Binder substitutions against pyridoxamine 5'-phosphate oxidase

The target is pyridoxamine 5'-phosphate oxidase from the Terrabacteria group.

Target sequence, possibly a single domain: MRPDDVREVLSRPLARALLTSRAPARLAYVARDGTPRVVPIGHHWDGAGFLMFTAPGAPKVRALEARPQVALTLDTEGFPPRALLVRGTARLGTVEGVPEEFLDASAPAGAGERAAFAAEARALYRRMTRIAVTPEWAKLLDFETTLPSALEELAAARDGGG

Starting minibinder, 88 residues: MTPEEQFATLLSILDEAQEEEEAEGDPANKEVIELIKLFKKRISAAFNALFKKAKEGEGMTKEDYQKEGDSLFAVFSYLIISLSPKPL

Predicted complex (target, then binder):
Amino acid sequence: MRPDDVREVLSRPLARALLTSRAPARLAYVARDGTPRVVPIGHHWDGAGFLMFTAPGAPKVRALEARPQVALTLDTEGFPPRALLVRGTARLGTVEGVPEEFLDASAPAGAGERAAFAAEARALYRRMTRIAVTPEWAKLLDFETTLPSALEELAAARDGGG
Amino acid sequence: MTPEEQFATLLSILDEAQEEEEAEGDPANKEVIELIKLFKKRISAAFNALFKKAKEGEGMTKEDYQKEGDSLFAVFSYLIISLSPKPL
């Protein structure tokens, strides 16, 4: 997929909404034993790529050191279903302390709970591993504007039946 | 879950995680194992402080005890996800 095609997909309003959503992404990677893994992970979209943060030496970090190719999904609840599918290559780095982007992506929403989460995170992590993913492939499943006729008929039958 | 059950649940998850890392035997695991031990220490300190407060304080209601436990559980469960969780 060409970079211009990826940028076009990610510039669509629904894609931008999913990229900035507080819902966790689903990160797919290949473990050191060659088998797939998928985990929830807090994500931060910085305008060009995904930033994710985790514990140094976590199994996902060691797996990504060996096999950095990843997939991500972001979706919404409700009808019609909407999803953003992303593929890319993870770049690993080390950050000192606990970045605000980690707190934004991962802390509980309530202000008091966020402050307590941040205090414990800072007590636990002298440093964190940053996982950066620049999208190399993207597909937006937007059934509101591109839904095949069969799915439209199914939705209409469900409404008519009620 | 009671605060006692919340505490036991968090420790059980971390005990299993530590056993898995130790069984692998890779020297690279030392940093994550030490972090797991630190998590257990921080969790124990927080819940033991709550248990002591409830035992020694006549004014702590059952509702307040449960609320404080729920808050600790939320904080630590969210932090554990970043460590090396099994799939949810």

All structures and binding effects described here are computed, and it would take experiments to confirm them.

Q: Binder Glu21, in helix 1, only grazes target Pro59. Is Glu21 to Trp a gain or a loss against the parent, meaning the best design so far?

A: Seemingly neither; the prediction is a wash. Trp21 rests against Pro59, but the added contact appears to be worth little. The starting design remains the parent, since only gains are carried forward.

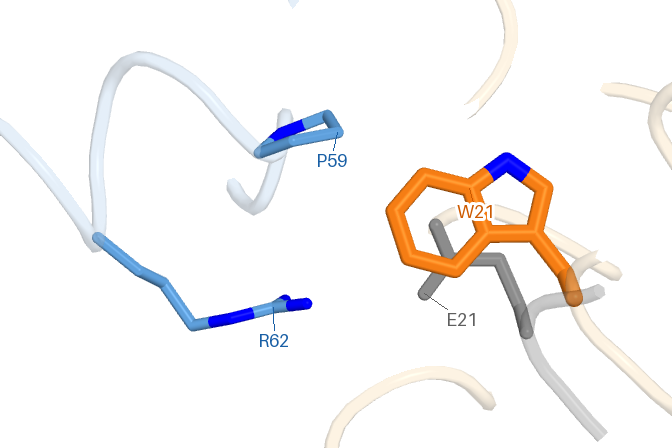
Binder Glu21 to Trp, with the old side chain in gray, the new one in orange, and target Pro59 and Arg62 in blue. Each close-up shows one of several predicted models, with close polar atoms joined by dashes; only those that persist from model to model count as bonds in the text.

Q: Binder Leu79, in helix 3, sits against target Phe117, Glu120 and Ala121. What is the binding consequence of Leu79 to Ala?

A: Reduced binding is predicted. The variant has no reliable modelled placement, so its contacts are unknown. A methyl group is probably too small to cover this largely nonpolar patch.

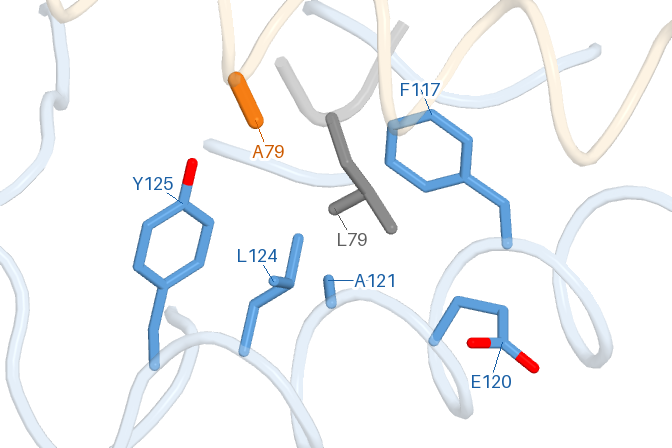
Binder Leu79 to Ala, with target Phe117, Glu120 and Ala121.

Q: Binder Ser84, in a loop, brushes target Ala58. Is Ser84 to Val expected to keep, gain or lose binding?

A: It is expected to keep it. Val84 only skims target Lys60, so the extra nonpolar surface seems to find little to cover.

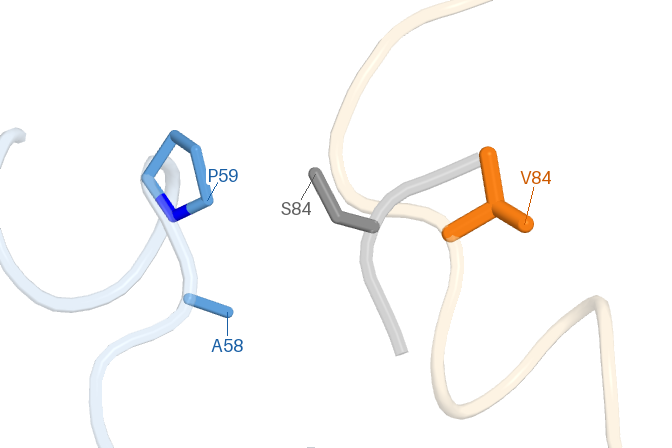
Binder Ser84 to Val, with target Ala58 and Pro59.

Q: Binder Val75, in helix 3, lies against target Ala116, Phe117 and Glu120. Does Val75 to Ala reduce binding?

A: Yes, it reduces predicted binding. Ala75 still meets Ala116 and Phe117 but falls short of Glu120, and binder Arg42 loses touch with target Leu124. The smaller side chain probably loosens the fit between the helices.

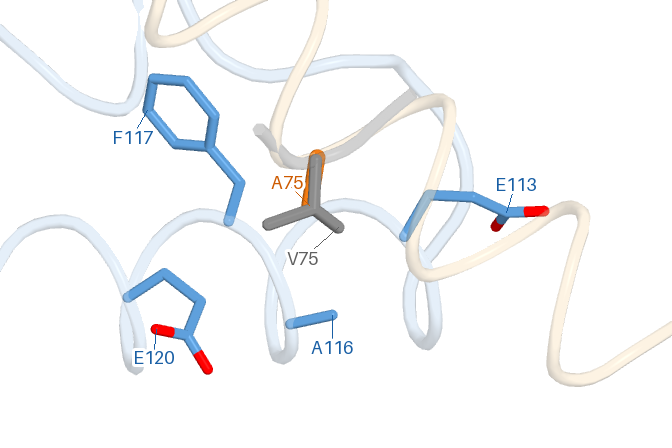
Binder Val75 to Ala, with target Ala116, Phe117 and Glu120.

Q: Binder Phe39, in helix 2, contacts target Leu124 and Tyr125. Would you call Phe39 to Ile a gain or a loss?

A: Neither, as modelled. Ile39 keeps Leu124 and gives up Tyr125, which suggests that an aromatic ring is dispensable here.

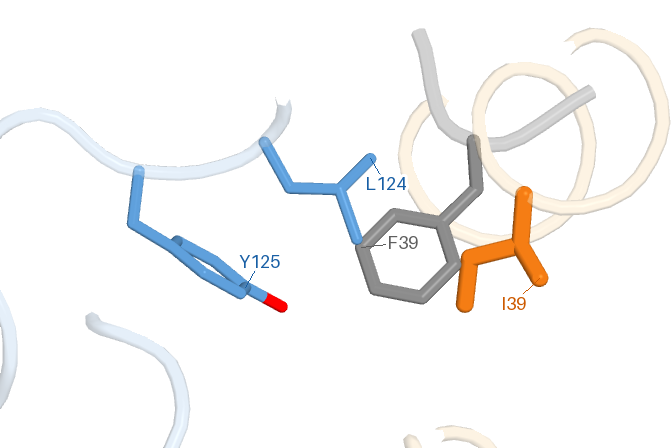
Binder Phe39 to Ile, with target Leu124 and Tyr125.

Q: Binder Glu31, in helix 2, forms a salt bridge with target Arg127. How would you summarise the effect of Glu31 to Trp?

A: Greatly reduced binding is predicted, with no dependable bound structure to inspect. Tryptophan cannot supply the negative charge that pairs with arginine, and its bulk may add to the cost.

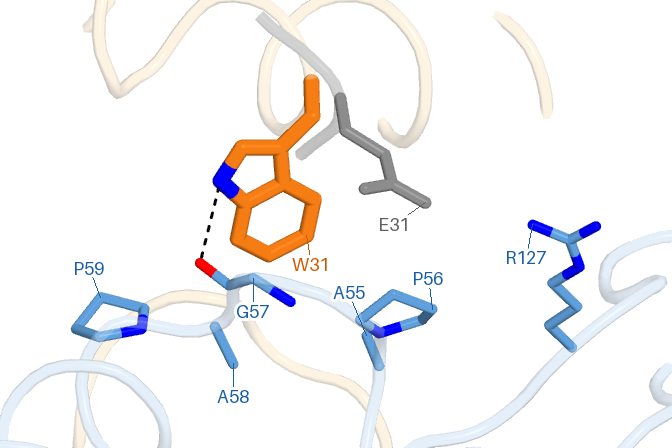
Binder Glu31 to Trp, with target Pro56, Gly57 and Arg127.

Q: The parent's Phe39 leans on target Leu124 and Tyr125. Is Phe39 to Leu likely to keep, gain or lose binding?

A: A large gain is predicted, and this variant becomes the parent. Leu39 touches only Leu124. Binder Glu31 picks up target Pro56, while binder Arg42 leaves Leu124. Isoleucine makes the same direct contact without a gain, so that contact does not explain the result. Leucine branches farther from the backbone and may suit the helix or the local packing better.

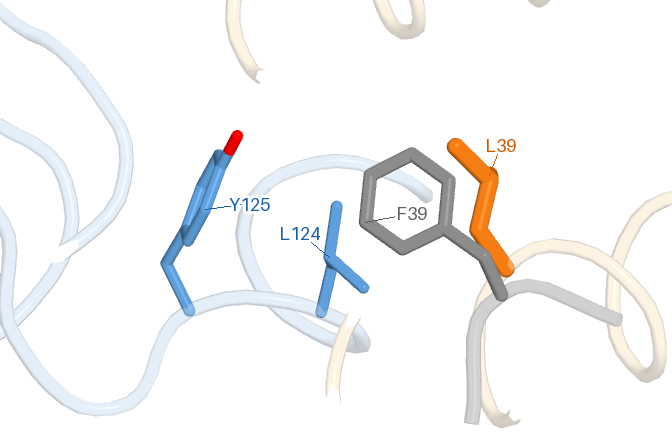
Binder Phe39 to Leu, with target Leu124 and Tyr125.

Q: Binder Glu31 now rests on target Pro56 as well as pairing with target Arg127. Does Glu31 to Leu weaken binding?

A: Yes, computed binding falls. Leu31 keeps the Pro56 contact but loses the salt bridge, and a new one between binder Asp26 and target Arg62 does not make up for it. With both leucine and tryptophan faring worse, the charge at this position probably matters.

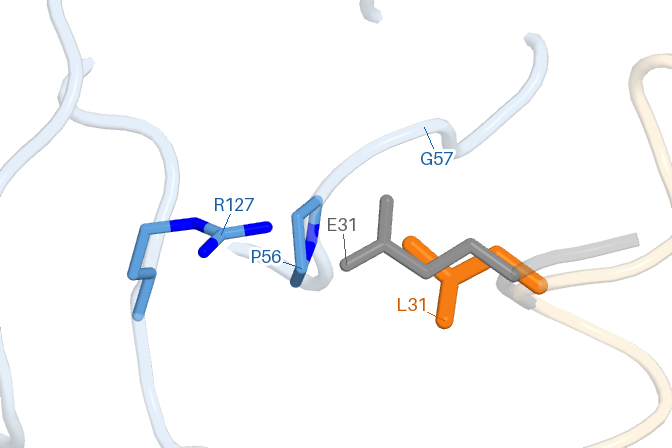
Binder Glu31 to Leu, with target Pro56, Gly57 and Arg127.

Q: Binder Ala74, in helix 3, just reaches target Pro108 and Glu113. Is Ala74 to Ile a gain or a loss, in your view?

A: A wash, by prediction. Ile74 settles against both residues, and binder Tyr78 adds a contact with target Ala107. The fuller packing brings no clear benefit, perhaps because it lies at the rim of the interface.

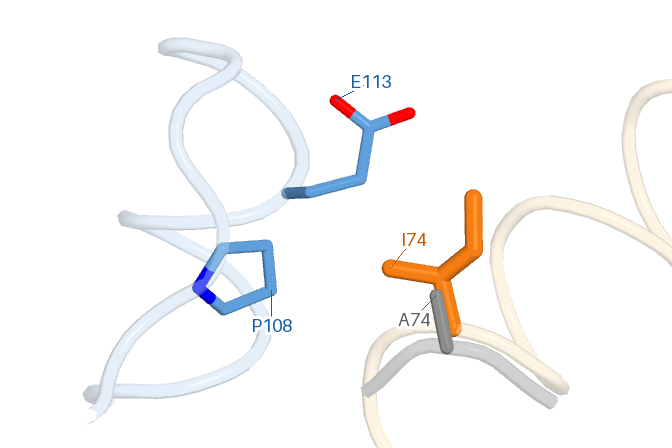
Binder Ala74 to Ile, with target Pro108 and Glu113.

Q: Binder Leu35, in helix 2, nestles against target Leu124 and Tyr125. What does Leu35 to Val mean for binding?

A: Weaker binding is expected. Val35 retains only Tyr125, and binder Ser82 loses its hydrogen bond to that tyrosine. Valine is probably too short to span both target residues, and it is generally less at home in a helix.

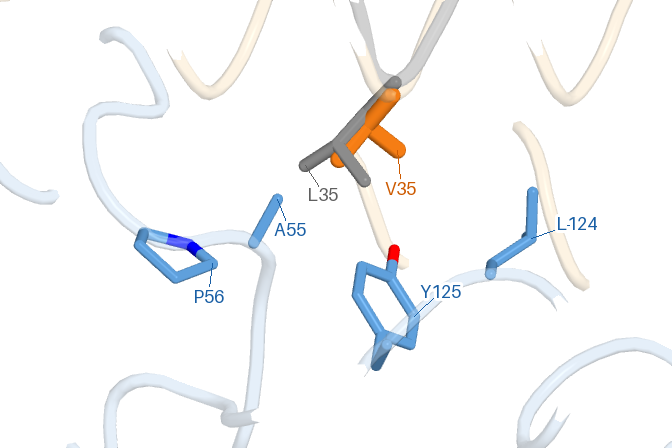
Binder Leu35 to Val, with target Leu124 and Tyr125.

Q: In this parent, binder Leu79 touches target Phe117, Glu120, Ala121 and Leu124. Should Leu79 to Lys keep, gain or lose binding?

A: It is predicted to lose a great deal, and the variant cannot be placed on the target with confidence. Although Glu120 offers an opposite charge nearby, lysine would probably be buried among nonpolar groups. Together with the alanine trial, this points to a need for hydrophobic bulk.

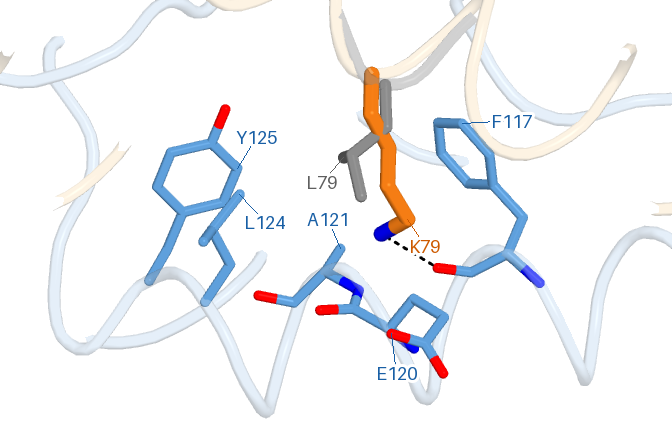
Binder Leu79 to Lys, with target Phe117, Glu120, Ala121 and Leu124.

Q: Binder Ser82, in helix 3, has a backbone hydrogen bond to target Thr54, touches target Phe102 and hydrogen bonds to target Tyr125. Does Ser82 to Trp reduce binding?

A: Yes, predicted binding drops sharply. Trp82 instead meets target Pro24, Pro40, Ile41 and Ser106, and hydrogen bonds to the Ser106 backbone, while binder Leu83 reaches Phe102. The large ring apparently cannot fit where serine sits, and its new contacts seem a poor exchange for the original ones.

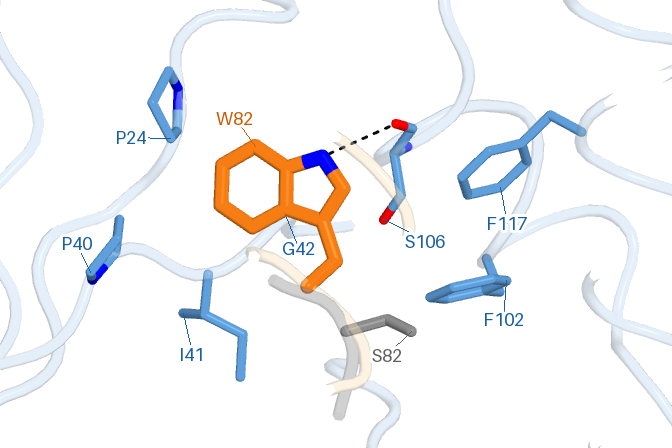
Binder Ser82 to Trp, with target Pro24, Pro40, Ile41, Phe102 and Ser106.

Q: Binder Ser84 now lies against target Lys60 and hydrogen bonds to it. Is Ser84 to Gly a gain or a loss for binding?

A: A predicted gain, and Gly84 joins Leu39 in the parent. Glycine makes only glancing contact with target Thr54, Ala58, Pro59 and Lys60. Target Arg62 gains a salt bridge with binder Asp26 and loses its hydrogen bond with binder Asn29. These contacts offer no clear explanation. Since valine is neutral in the earlier parent, the benefit may come from the backbone shapes that glycine allows in a loop.

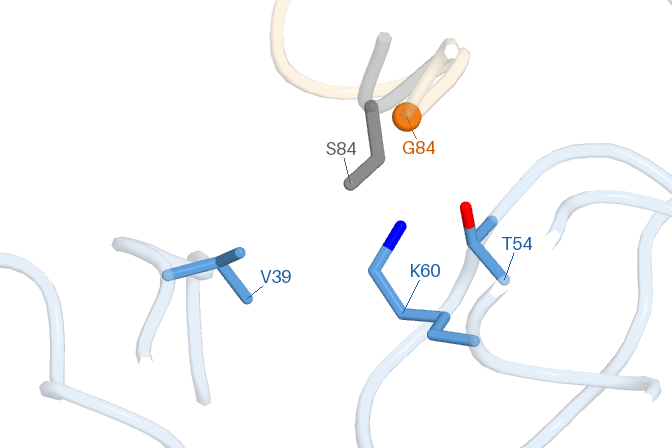
Binder Ser84 to Gly, with target Val39, Thr54 and Lys60.

Q: Binder Leu83, at the end of helix 3, makes a backbone hydrogen bond to target Tyr125. What is the consequence of Leu83 to His?

A: Much weaker binding is computed. His83 presses against target Phe53, Thr54 and Phe102, and the backbone of binder Ala28 bonds to target Arg62. However, binder Ser82 loses its bond to Thr54, binder Asp26 its salt bridge with Arg62, and binder Val75 its contact with target Glu120. A polar ring beside these phenylalanines may shift the binder out of position.

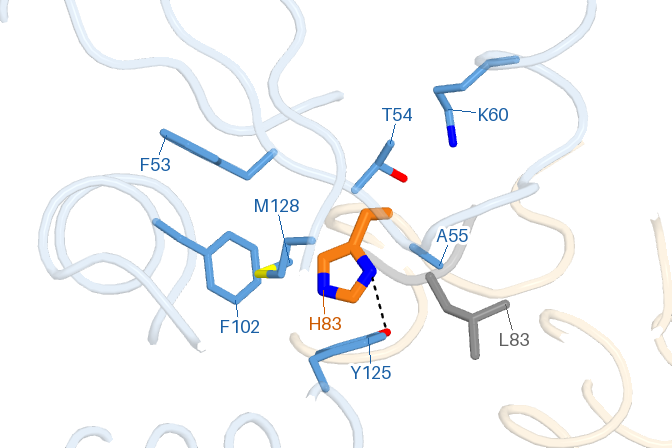
Binder Leu83 to His, with target Phe53, Thr54, Phe102 and Tyr125.

Q: The parent's Leu83 still bonds through its backbone to target Tyr125. Would you expect Leu83 to Ala to keep, gain or lose binding?

A: It is expected to lose binding. Ala83 keeps that bond and touches target Phe102, and binder Asn29 regains target Arg62. Binder Ser82 meets target Ser106 but loses its hydrogen bonds to target Thr54 and Tyr125. Both substitutions at position 83 break the bond from Ser82 to Thr54, so leucine may help hold its neighbour in place.

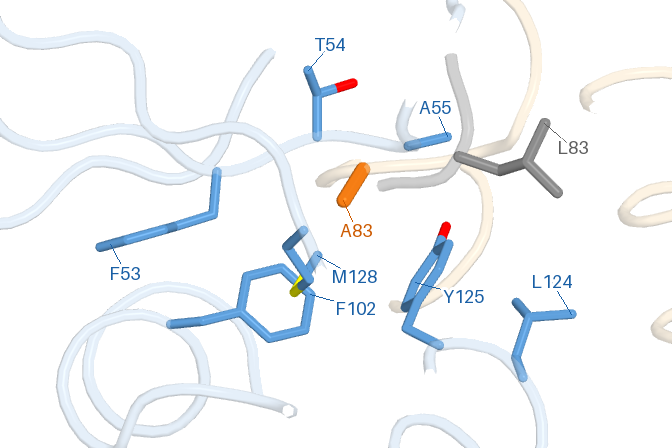
Binder Leu83 to Ala, with target Thr54, Phe102 and Tyr125.

Q: Binder Pro87, in the terminal loop, has no lasting contact with the target. Does Pro87 to Asn reduce binding?

A: No, predicted binding holds. Asn87 hydrogen bonds to target Arg37, and binder Asn29, Leu35 and Leu83 gain contacts with target Arg62, Pro56 and Thr54, respectively. Meanwhile, binder Ser82 and Leu83 lose their bonds to target Tyr125, and binder Val75 leaves target Glu120. The changes may simply cancel.

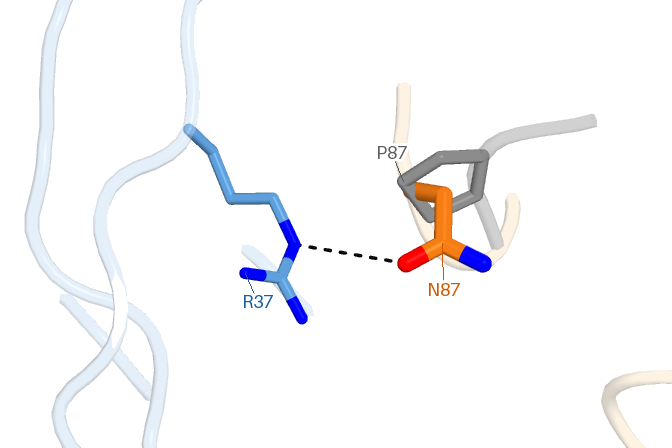
Binder Pro87 to Asn, with target Arg37.

Q: Binder Tyr78, in helix 3, rests on target Pro108 and Phe117. Would you judge Tyr78 to Ala a gain or a loss?

A: A gain, as modelled, and Ala78 is carried into the parent. Alanine still touches both residues, so the ring may be more bulk than the site needs. Binder Asn29, Arg42 and Leu83 gain contacts with target Arg62, Glu120 and Thr54, respectively, while binder Leu35, Val75 and Ser82 lose theirs with target Leu124, Glu120 and Tyr125. The smaller side chain may let the binder settle differently.

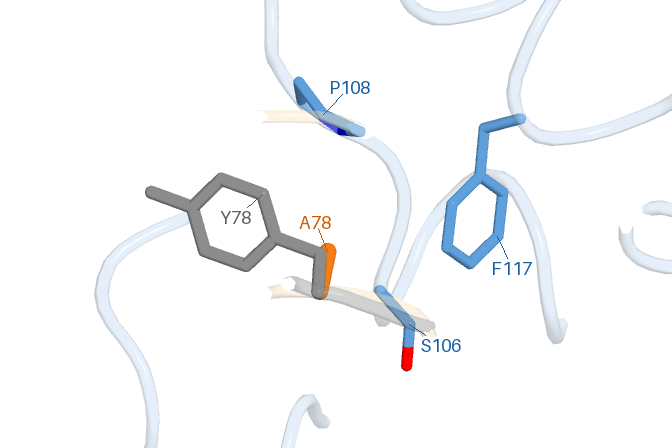
Binder Tyr78 to Ala, with target Ser106, Pro108 and Phe117.

Q: With Ala78 in place, binder Val75 contacts target Glu113, Ala116 and Phe117. How does Val75 to Ala affect binding in this parent?

A: Greatly reduced binding is predicted. Ala75 keeps only Phe117, binder Ser71 loses its hydrogen bond and packing with Glu113, and binder Arg42 no longer lies against target Glu120. Contacts regained with target Leu124 and Tyr125 do not compensate. The loss is larger than in the starting design, possibly because alanines at both 75 and 78 leave this helix face too flat.

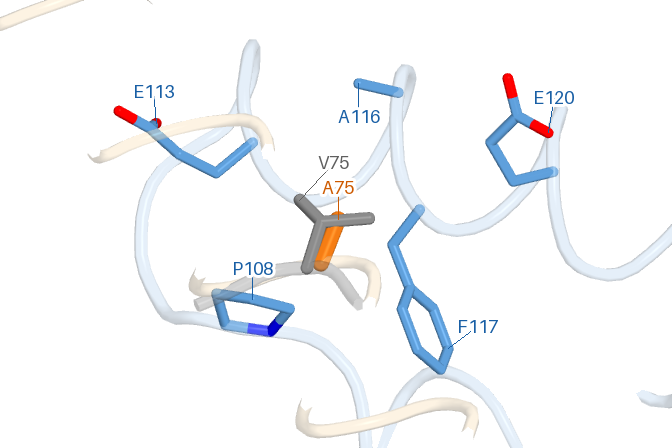
Binder Val75 to Ala, with target Glu113, Ala116, Phe117 and Glu120.

The best design in the series combines Phe39 to Leu, Tyr78 to Ala and Ser84 to Gly. It is predicted to bind far better than the start, and its interface is modelled with confidence.

Its sequence: MTPEEQFATLLSILDEAQEEEEAEGDPANKEVIELIKLLKKRISAAFNALFKKAKEGEGMTKEDYQKEGDSLFAVFSALIISLGPKPL

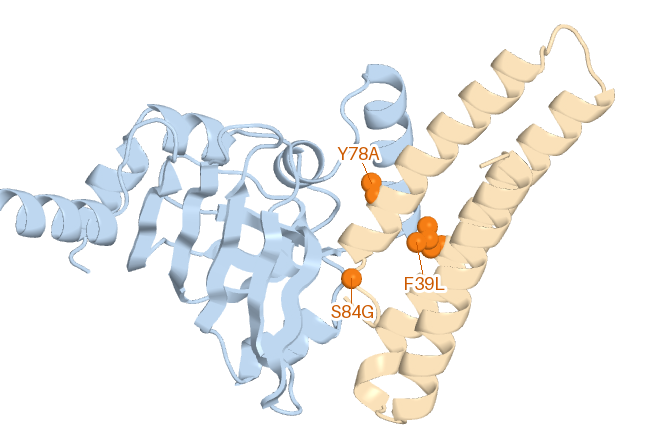
The whole final complex, with the target in pale blue, the binder in pale orange and the side chains that differ from the start as orange spheres.

The predictions favor a binder whose helices 2 and 3 lay medium-sized aliphatic side chains along the target from Glu113 to Tyr125. Binder Leu35, Val75 and Leu79 carry this packing, and each fares worse when shortened. Leucine is preferred over phenylalanine or isoleucine at binder position 39, and alanine over tyrosine at 78.

Around that core, they favor glutamate at binder position 31 to pair with target Arg127, a small serine at 82 with its backbone bonded to target Thr54, leucine at 83 and a flexible glycine at 84. They count against lysine at 79, uncharged hydrophobic residues at 31, and tryptophan at 82 or histidine at 83. The extra contacts tried at binder positions 21, 74 and 87 leave predicted binding about the same.